The target was a bacterial cyclic nucleotide-binding domain-containing protein.

Target sequence: MSLNEEVELLRSIPLFANIEPSKLKLLAFTSERLTFQEGQNVCQQGDIGDAAYLVVDGTADVVIEGPDGGKLTVAQIARNAFVGEIAILCEVPRTATITATSRLDTLRISKDLFFRLVNEFPTMAVEIMRELARRQDATNQQLTEANRRLRELENSAA

Starting minibinder sequence: MSRKEKAKIAAEALRKALEPIMPPEDAEIMLRLFRERFEKGFISEERAKEIIKEFREELKEIVEERKKR

Modelled complex:
Amino acid sequence: MSLNEEVELLRSIPLFANIEPSKLKLLAFTSERLTFQEGQNVCQQGDIGDAAYLVVDGTADVVIEGPDGGKLTVAQIARNAFVGEIAILCEVPRTATITATSRLDTLRISKDLFFRLVNEFPTMAVEIMRELARRQDATNQQLTEANRRLRELENSAA
Amino acid sequence: MSRKEKAKIAAEALRKALEPIMPPEDAEIMLRLFRERFEKGFISEERAKEIIKEFREELKEIVEERKKR
């Protein structure tokens, strides 16, 4: 895959969509290319995260293990998915296990690399903050809708 | 030739492509990161040549666009 193709994938991710193409080239060429085989974990719930991943090709499941040991696939991800950024930004444990369901090609962006780029290019930091604010607003809207649906179910059960 | 010496040569080739197309401080940041990652083996010799080639093509496009103006 060419560098320009990797840049176009990065631009497709909302977090990176407003970042200057030359800085996206820098991010792409300093990232590590990693391939996972079917069944391999990209990351595991509960682990300390030190990287985020961009899916270049292939598929994976996002799996959460509940308190009773039950596993639930909560999402499927494919090309253009960007995962794991919360763990490196917020320094929290991985909230899910990501398991490859095919051969999975990724760009790994380490925590150290991410913050070096943000520190060296303050305009990149501003664009990332703007996108995180947009995500917060979208999450608030989803929470509001989920609460509305719960109230409807409670009223129907009554 | 040592990996470090190869990294210096590759970085200088990349510098020539970057200097005409971006501010000097941005170019220095990119060159520093490129050299470090090459020395540590995260960027292969083949990938380094590809990176240099792609920035050279970007420079060529910018030069051609300036001639049209």
């Amino acid at each position: 895959m060419s560098l320009n193709e990797e840049v176009e994938l990065l631009r497709s991710i909302p977090l990176f969509a407003n970042i200057e193409p030359s800085k996206l080239k820098l991010l792409a060429f300093t990232s590590e290319r990693l391939t996972f085989q079917e069944g391999q974990n990209v990351c595991q719930q509960g682990d300390i995260g030190d990287a985020a991943y961009l899916v270049v090709d292939g598929t994976a499941d996002v799996v959460i293990e509940g308190p009773d040991g039950g596993k639930l696939t909560v999402a499927q991800i494919a090309r253009n998915a960007f995962v794991g950024e919360i763990a490196i930004l917020c320094e929290v444990p991985r909230t899910a296990t990501i398991t490859a369901t095919s051969r999975l090609d990724t760009l790994r962006i380490s925590k150290d690399l991410f913050f070096r780029l943000v520190n060296e290019f303050p305009t990149m930091a501003v664009e990332i903050m703007r996108e995180l604010a947009r995500r917060q607003d979208a999450t608030n809207q989803q929470l509001t809708e989920a609460n509305r649906r719960l109230r409807e179910l409670e009223n129907s059960a009554a | 030739m040592s990996r470090k010496e190869k990294a210096k040569i590759a970085a200088e080739a990349l510098r020539k492509a970057l200097e005409p197309i971006m501010p000097p401080e941005d170019a220095e940041i990119m060159l520093r990161l490129f050299r470090e990652r090459f020395e540590k083996g995260f960027i292969s010799e083949e990938r380094a040549k590809e990176i240099i080639k792609e920035f050279r093509e970007e420079l060529k496009e910018i030069v051609e666009e300036r001639k049209k103006r």

All structures and effects on binding described here were computed predictions, not laboratory measurements.

## Variant 1

In the E36P/F42V variant, predicted binding was weaker than in the starting design, which was retained. Neither binder could be placed reliably on the target, so contacts offered no explanation, although proline may have distorted the binder's helix 2.

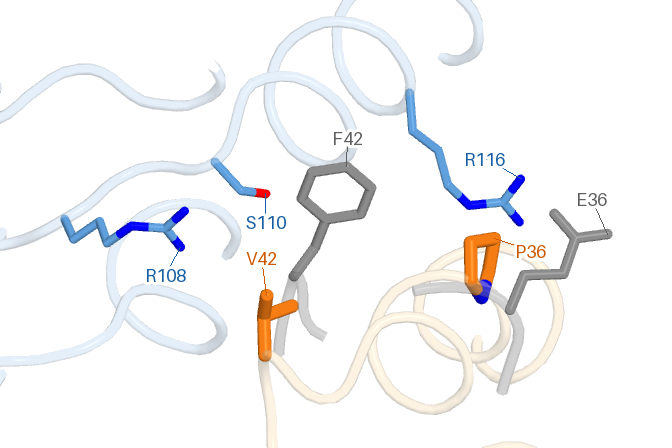
F42V and E36P near target Arg108, Ser110 and Arg116, with the old binder overlaid on the new pose (old side chains gray, new orange, target blue). Throughout, dashed lines are the polar contacts of just the one model drawn; the description keeps to bonds found in a majority of the models.

## Variant 2

E50Q and I51V, both in helix 3, made predicted binding stronger and were carried forward. The binder now had a defined position: its Gln50 hydrogen-bonded to the backbone of target Met1, and its Val51 rested against target Phe29, a suitable partner for a hydrophobic side chain. Either mutation could have driven the gain.

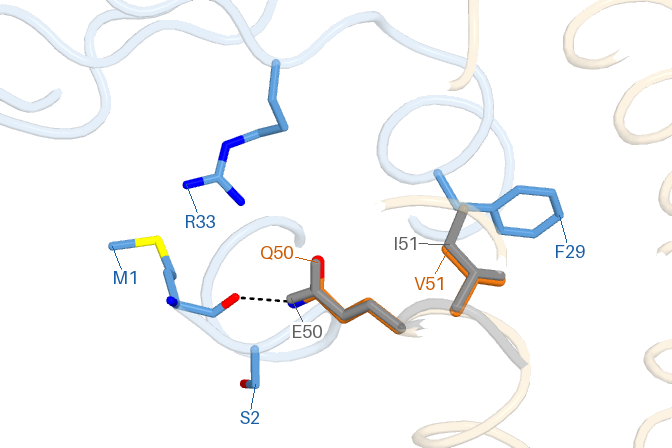
E50Q and I51V near target Met1 and Phe29, with the old binder overlaid on the new pose.

## Variant 3

With F34H, E36R and F42N in this binder, predicted binding went down sharply, and its placement became uncertain. Binder Phe34 had touched target Phe29, and loop residue Phe42 had touched target Glu32. Binder Glu36 had formed a salt bridge with target Arg116, so reversing its charge probably turned attraction into repulsion.

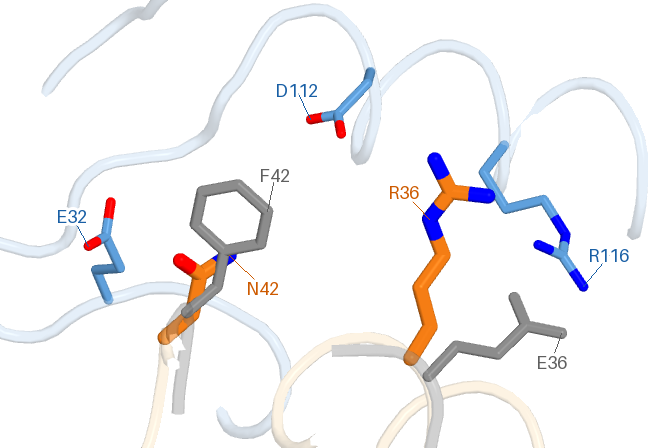
F42N and E36R near target Glu32 and Arg116, with the variant overlaid on the earlier pose.

## Variant 4

In the I29M/F34Y/V51F variant, modelled binding was far weaker than in the best design so far, and no dependable complex emerged. Binder Ile29 had met target Glu120 and Phe121, while binder Phe34 and Val51 had shared target Phe29. Enlarging both may have crowded that ring.

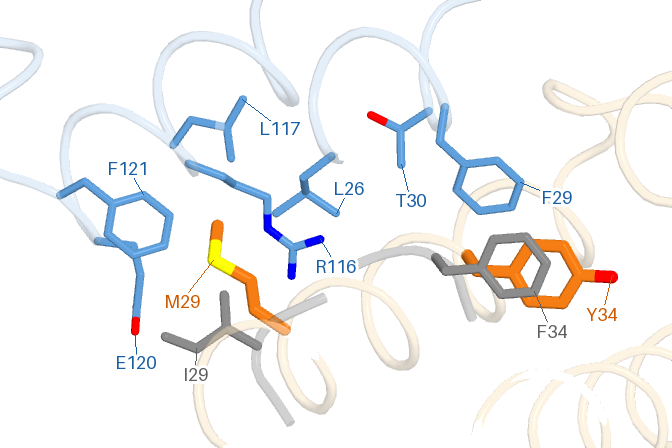
I29M and F34Y near target Phe29, Glu120 and Phe121.

## Variant 5

L33I and I62A made computed binding stronger, and both were kept. Binder residue 33, in helix 2, traded target Leu26 for Thr30 while staying against Arg116, and binder Met30 traded target Phe29 for Ser22. Isoleucine branches nearer the backbone and may have fitted better. Binder position 62 had no consistent target contact either way, but could have contributed indirectly.

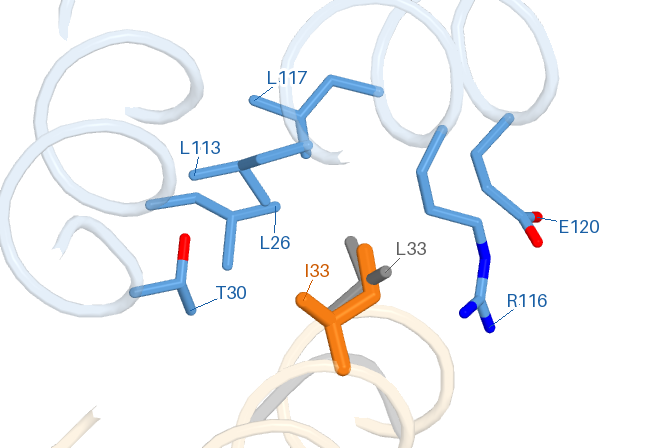
L33I among target Leu26, Thr30 and Arg116.

## Variant 6

When I29V, I33R and R47L were made, predicted binding fell steeply, leaving no trustworthy pose. Binder Arg47 had formed a salt bridge with target Glu6 and a hydrogen bond to the backbone of target Ala28, and a leucine side chain can make neither. I33R also put positive charge at a site that had touched target Arg116, while I29V shortened a partner of target Phe121.

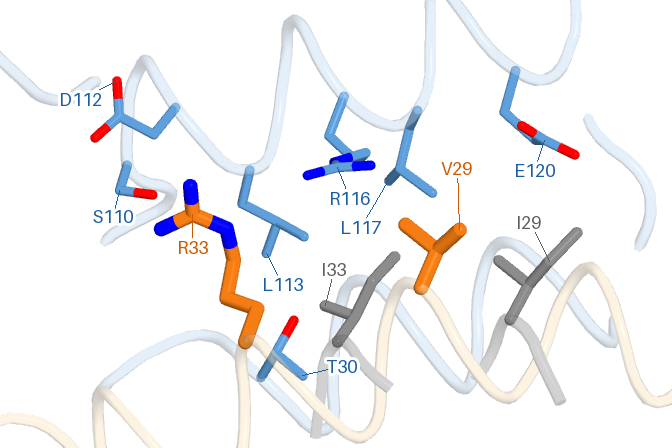
I33R and I29V near target Thr30, Arg116 and Glu120.

## Variant 7

The I33A/E36M/R47V variant was predicted to bind far more weakly than the best design so far, and its position was unresolved. It lacked the charges that had paired with target Arg116 and Glu6, and alanine offered little surface to target Thr30. Probably too many anchors went at once.

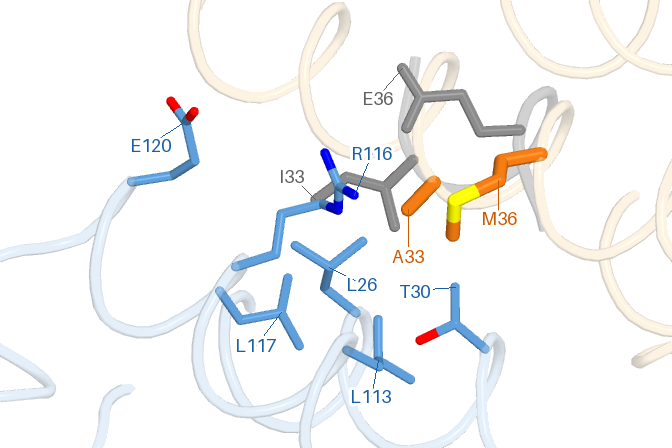
I33A and E36M near target Thr30, Leu113 and Arg116.

## Variant 8

R47W, E54S and F55Q made predicted binding weaker. Binder Trp47 lay against target Leu3, Glu6 and Arg33 and hydrogen-bonded to the backbone of target Phe29, perhaps partly offsetting the lost salt bridge. Binder Ser54 still touched target Leu3 but lost the hydrogen bond to its backbone. Binder Gln55 reached only target Phe29, whereas phenylalanine had also covered Leu3 and Lys25.

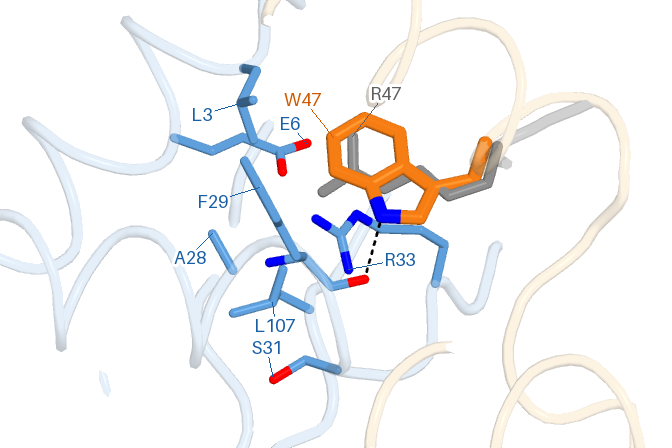
R47W among target Leu3, Glu6, Phe29 and Arg33.

## Variant 9

With I33F and V51T, modelled binding went down greatly. Binder Phe33 left target Thr30 and spread over Leu113, Arg116, Leu117 and Glu120, while binder Gln50 lost its hydrogen bond. Binder Thr51 still met target Phe29, but brought a hydroxyl to a hydrophobic contact. Either the bulk or the polarity could have been responsible.

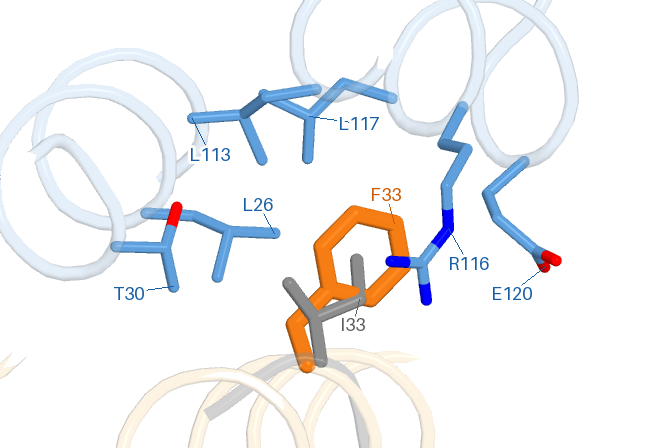
I33F among target Thr30, Leu113, Arg116 and Leu117.

## Variant 10

In the I43T/R47L variant, computed binding was much weaker than in the best design so far, with no reliable placement. Ile43, in a binder loop, had leaned on target Thr30. Making it smaller and more polar probably compounded the loss of the salt bridge from binder Arg47.

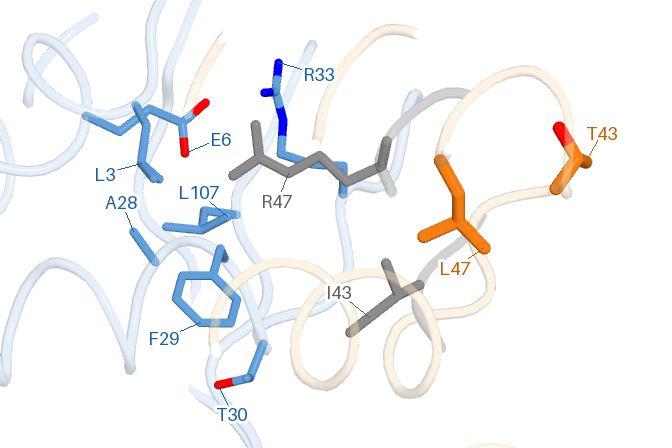
R47L and I43T near target Glu6, Ala28 and Thr30, with the variant overlaid on the earlier pose.

## Variant 11

I33F, F42E and Q50E made predicted binding far weaker. Binder Phe33 again gave up target Thr30 for a broader patch, suggesting that fit mattered more than reach. Binder Glu50 only grazed the target and lacked the amide that had hydrogen-bonded to target Met1. Binder position 42 lost its faint contact with target Ser31 and Glu32.

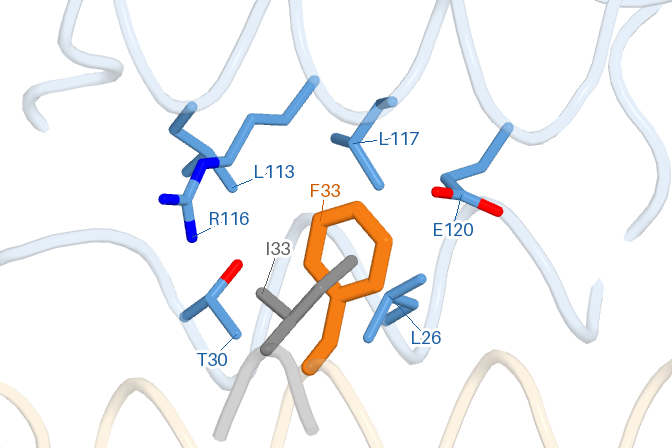
I33F near target Leu26, Thr30, Arg116 and Glu120.

## Variant 12

Once K4A and M30L were introduced, expected binding dropped sharply. Binder residue 30 kept target Leu26 but exchanged Ser22 for Phe29, while binder position 4 stayed off the interface. Branched leucine may have fitted poorly, but this modest shift did not explain so large a loss.

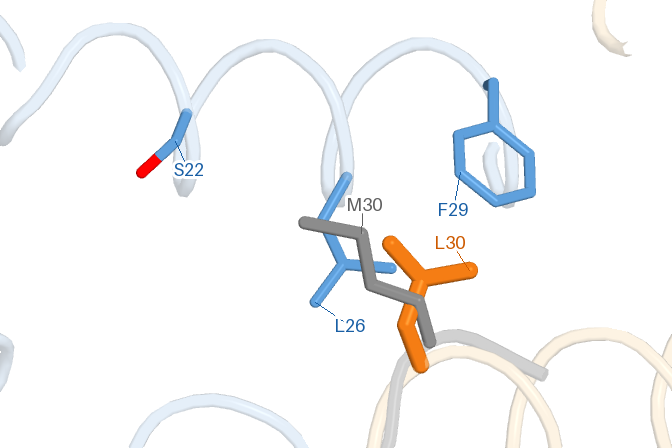
M30L beside target Ser22, Leu26 and Phe29.

## Variant 13

In the I21L/K49R/E61K variant, predicted binding was stronger than in the best design so far, and all three mutations were carried forward. None of these positions consistently touched the target before or after, so contacts did not explain the gain. An effect on the binder's fold or overall charge was possible.

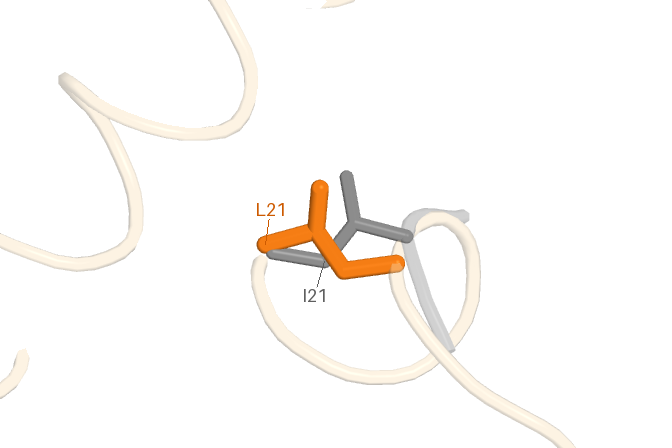
I21L, with no target residue close enough to draw.

## Variant 14

R47N, E54T and E58Q made modelled binding much weaker. Binder Asn47 only brushed target Leu3 and Arg33, and binder Thr54 touched target Phe29 instead of bonding to the Leu3 backbone. At binder position 58, a salt bridge with target Lys25 became a hydrogen bond. Losing these polar links probably loosened helix 3.

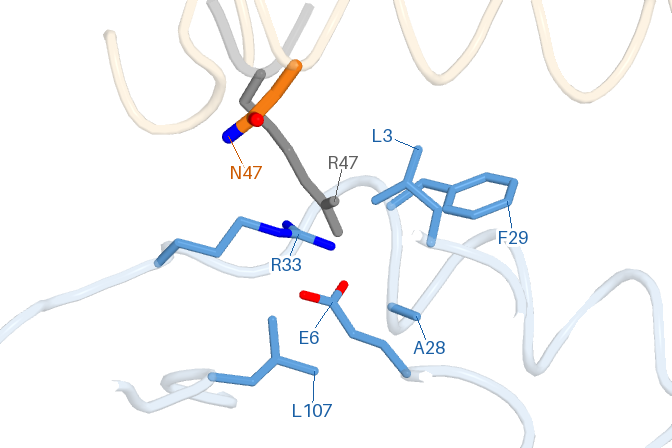
R47N near target Leu3, Glu6, Ala28 and Arg33.

## Variant 15

When I33F and V51T were made in the updated binder, predicted binding again went down greatly. Binder Phe33 once more left target Thr30, binder Thr51 stayed against target Phe29, and the hydrogen bond to target Met1 disappeared. The mutations from variant 13 had not made this pair tolerable.

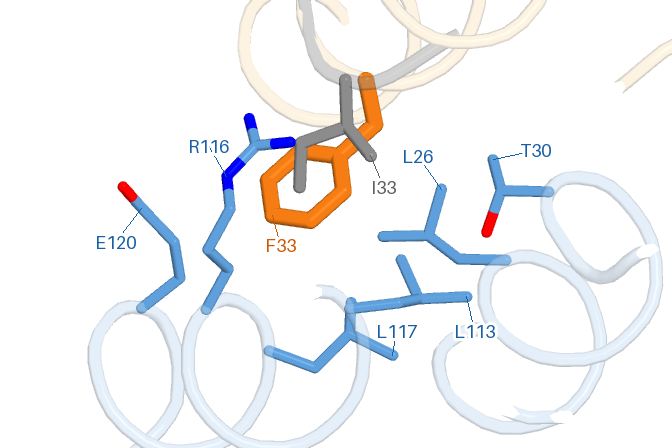
I33F among target Leu26, Thr30, Leu113 and Leu117.

## Variant 16

In the E36F/R37F/E54R variant, computed binding was far weaker than in the best design so far, and the complex was poorly defined. Binder Glu36 had paired with target Arg116, while binder Arg37 and Glu54 had hydrogen-bonded to the target backbone at Thr30 and Leu3. Phenylalanine cannot supply such links, and arginine donates hydrogen bonds where glutamate accepts them, which likely explained the loss.

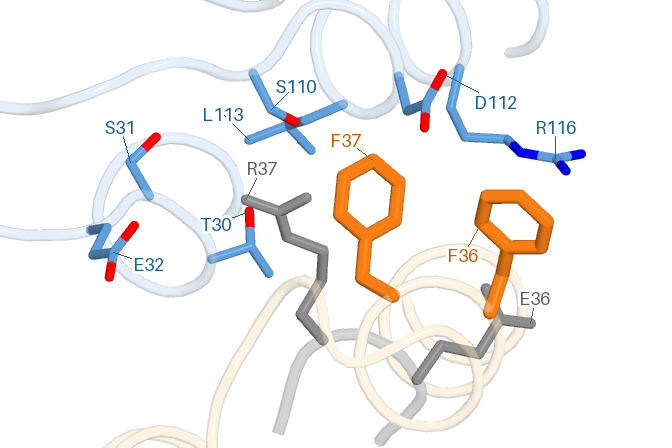
R37F and E36F near target Thr30, Leu113 and Arg116.

## Variant 17

K16R, P20A and M30S made predicted binding stronger, and all were kept. Binder Ser30 retained contact with target Leu26 but not Ser22, and binder Asp26 gained contact with target Phe121. The smaller side chain may have let helix 2 settle differently. Binder positions 16 and 20 stayed off the interface, though replacing proline could have steadied helix 1.

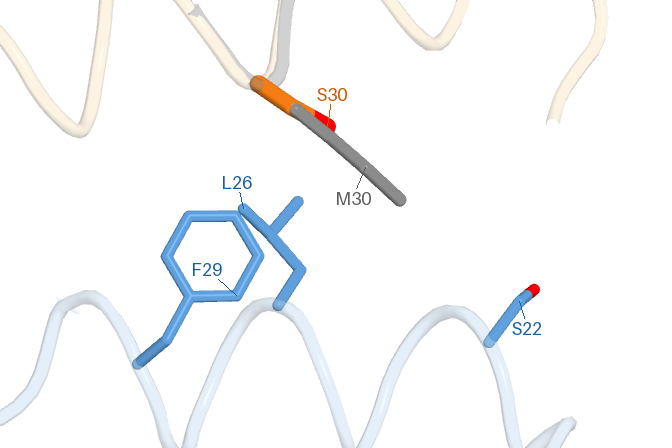
M30S beside target Ser22, Leu26 and Phe29.

## Variant 18

With I29E and R47Y, predicted binding fell steeply, and the binder could not be positioned with confidence. Binder Ile29 had sat against target Glu120 and Phe121, where glutamate would probably face both a like charge and a hydrophobic ring. Tyrosine could not preserve the salt bridge to target Glu6.

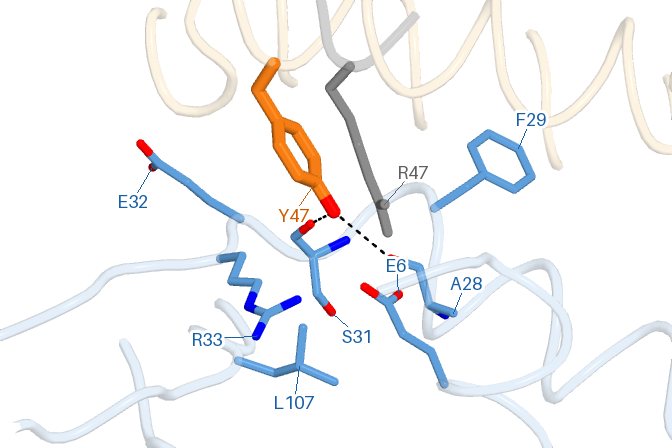
R47Y near target Glu6, Ala28 and Arg33.

## The final design

Variant 17 was the best overall, with far stronger predicted binding than the start and a confidently modelled interface. It carried K16R, P20A, I21L, M30S, L33I, K49R, E50Q, I51V, E61K and I62A.

Final sequence: MSRKEKAKIAAEALRRALEALMPPEDAEISLRIFRERFEKGFISEERARQVIKEFREELKKAVEERKKR

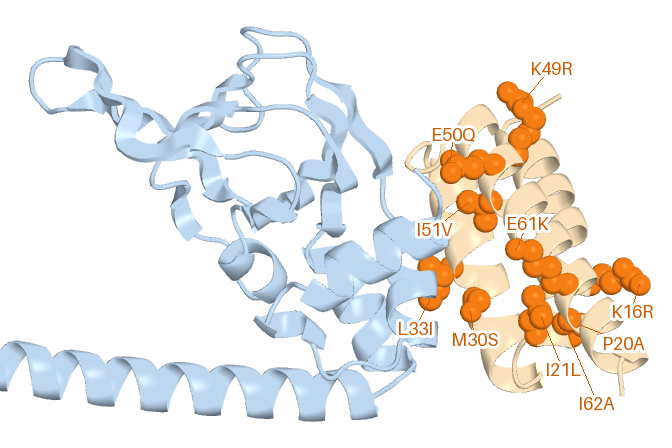
The final complex, with the target pale blue, the binder pale orange and side chains that differ from the start as orange spheres.

Because mutations always came in groups, the preference at any one position remained an inference. The predictions favored a closely fitted hydrophobic center: binder Phe34, Val51 and Phe55 around target Phe29, binder Ile33 and Ile43 against target Thr30, and binder Ile29 against target Phe121. A small serine sufficed at binder position 30.

Around that center, they favored complementary charges, with binder Glu36, Arg47 and Glu58 facing target Arg116, Glu6 and Lys25, respectively. Binder Asp26 and Arg32, never varied, added salt bridges to target Lys23 and Glu120. Long polar side chains at binder positions 37, 47, 50 and 54 hydrogen-bonded to the target's backbone.

The predictions disfavored every variant that replaced binder Glu36, Arg47 or Glu54, even though Arg47 sat near the like-charged target Arg33. They also argued against phenylalanine, arginine or alanine at binder position 33, leucine at 30, an acid at 29, and a bulky or polar side chain at 51.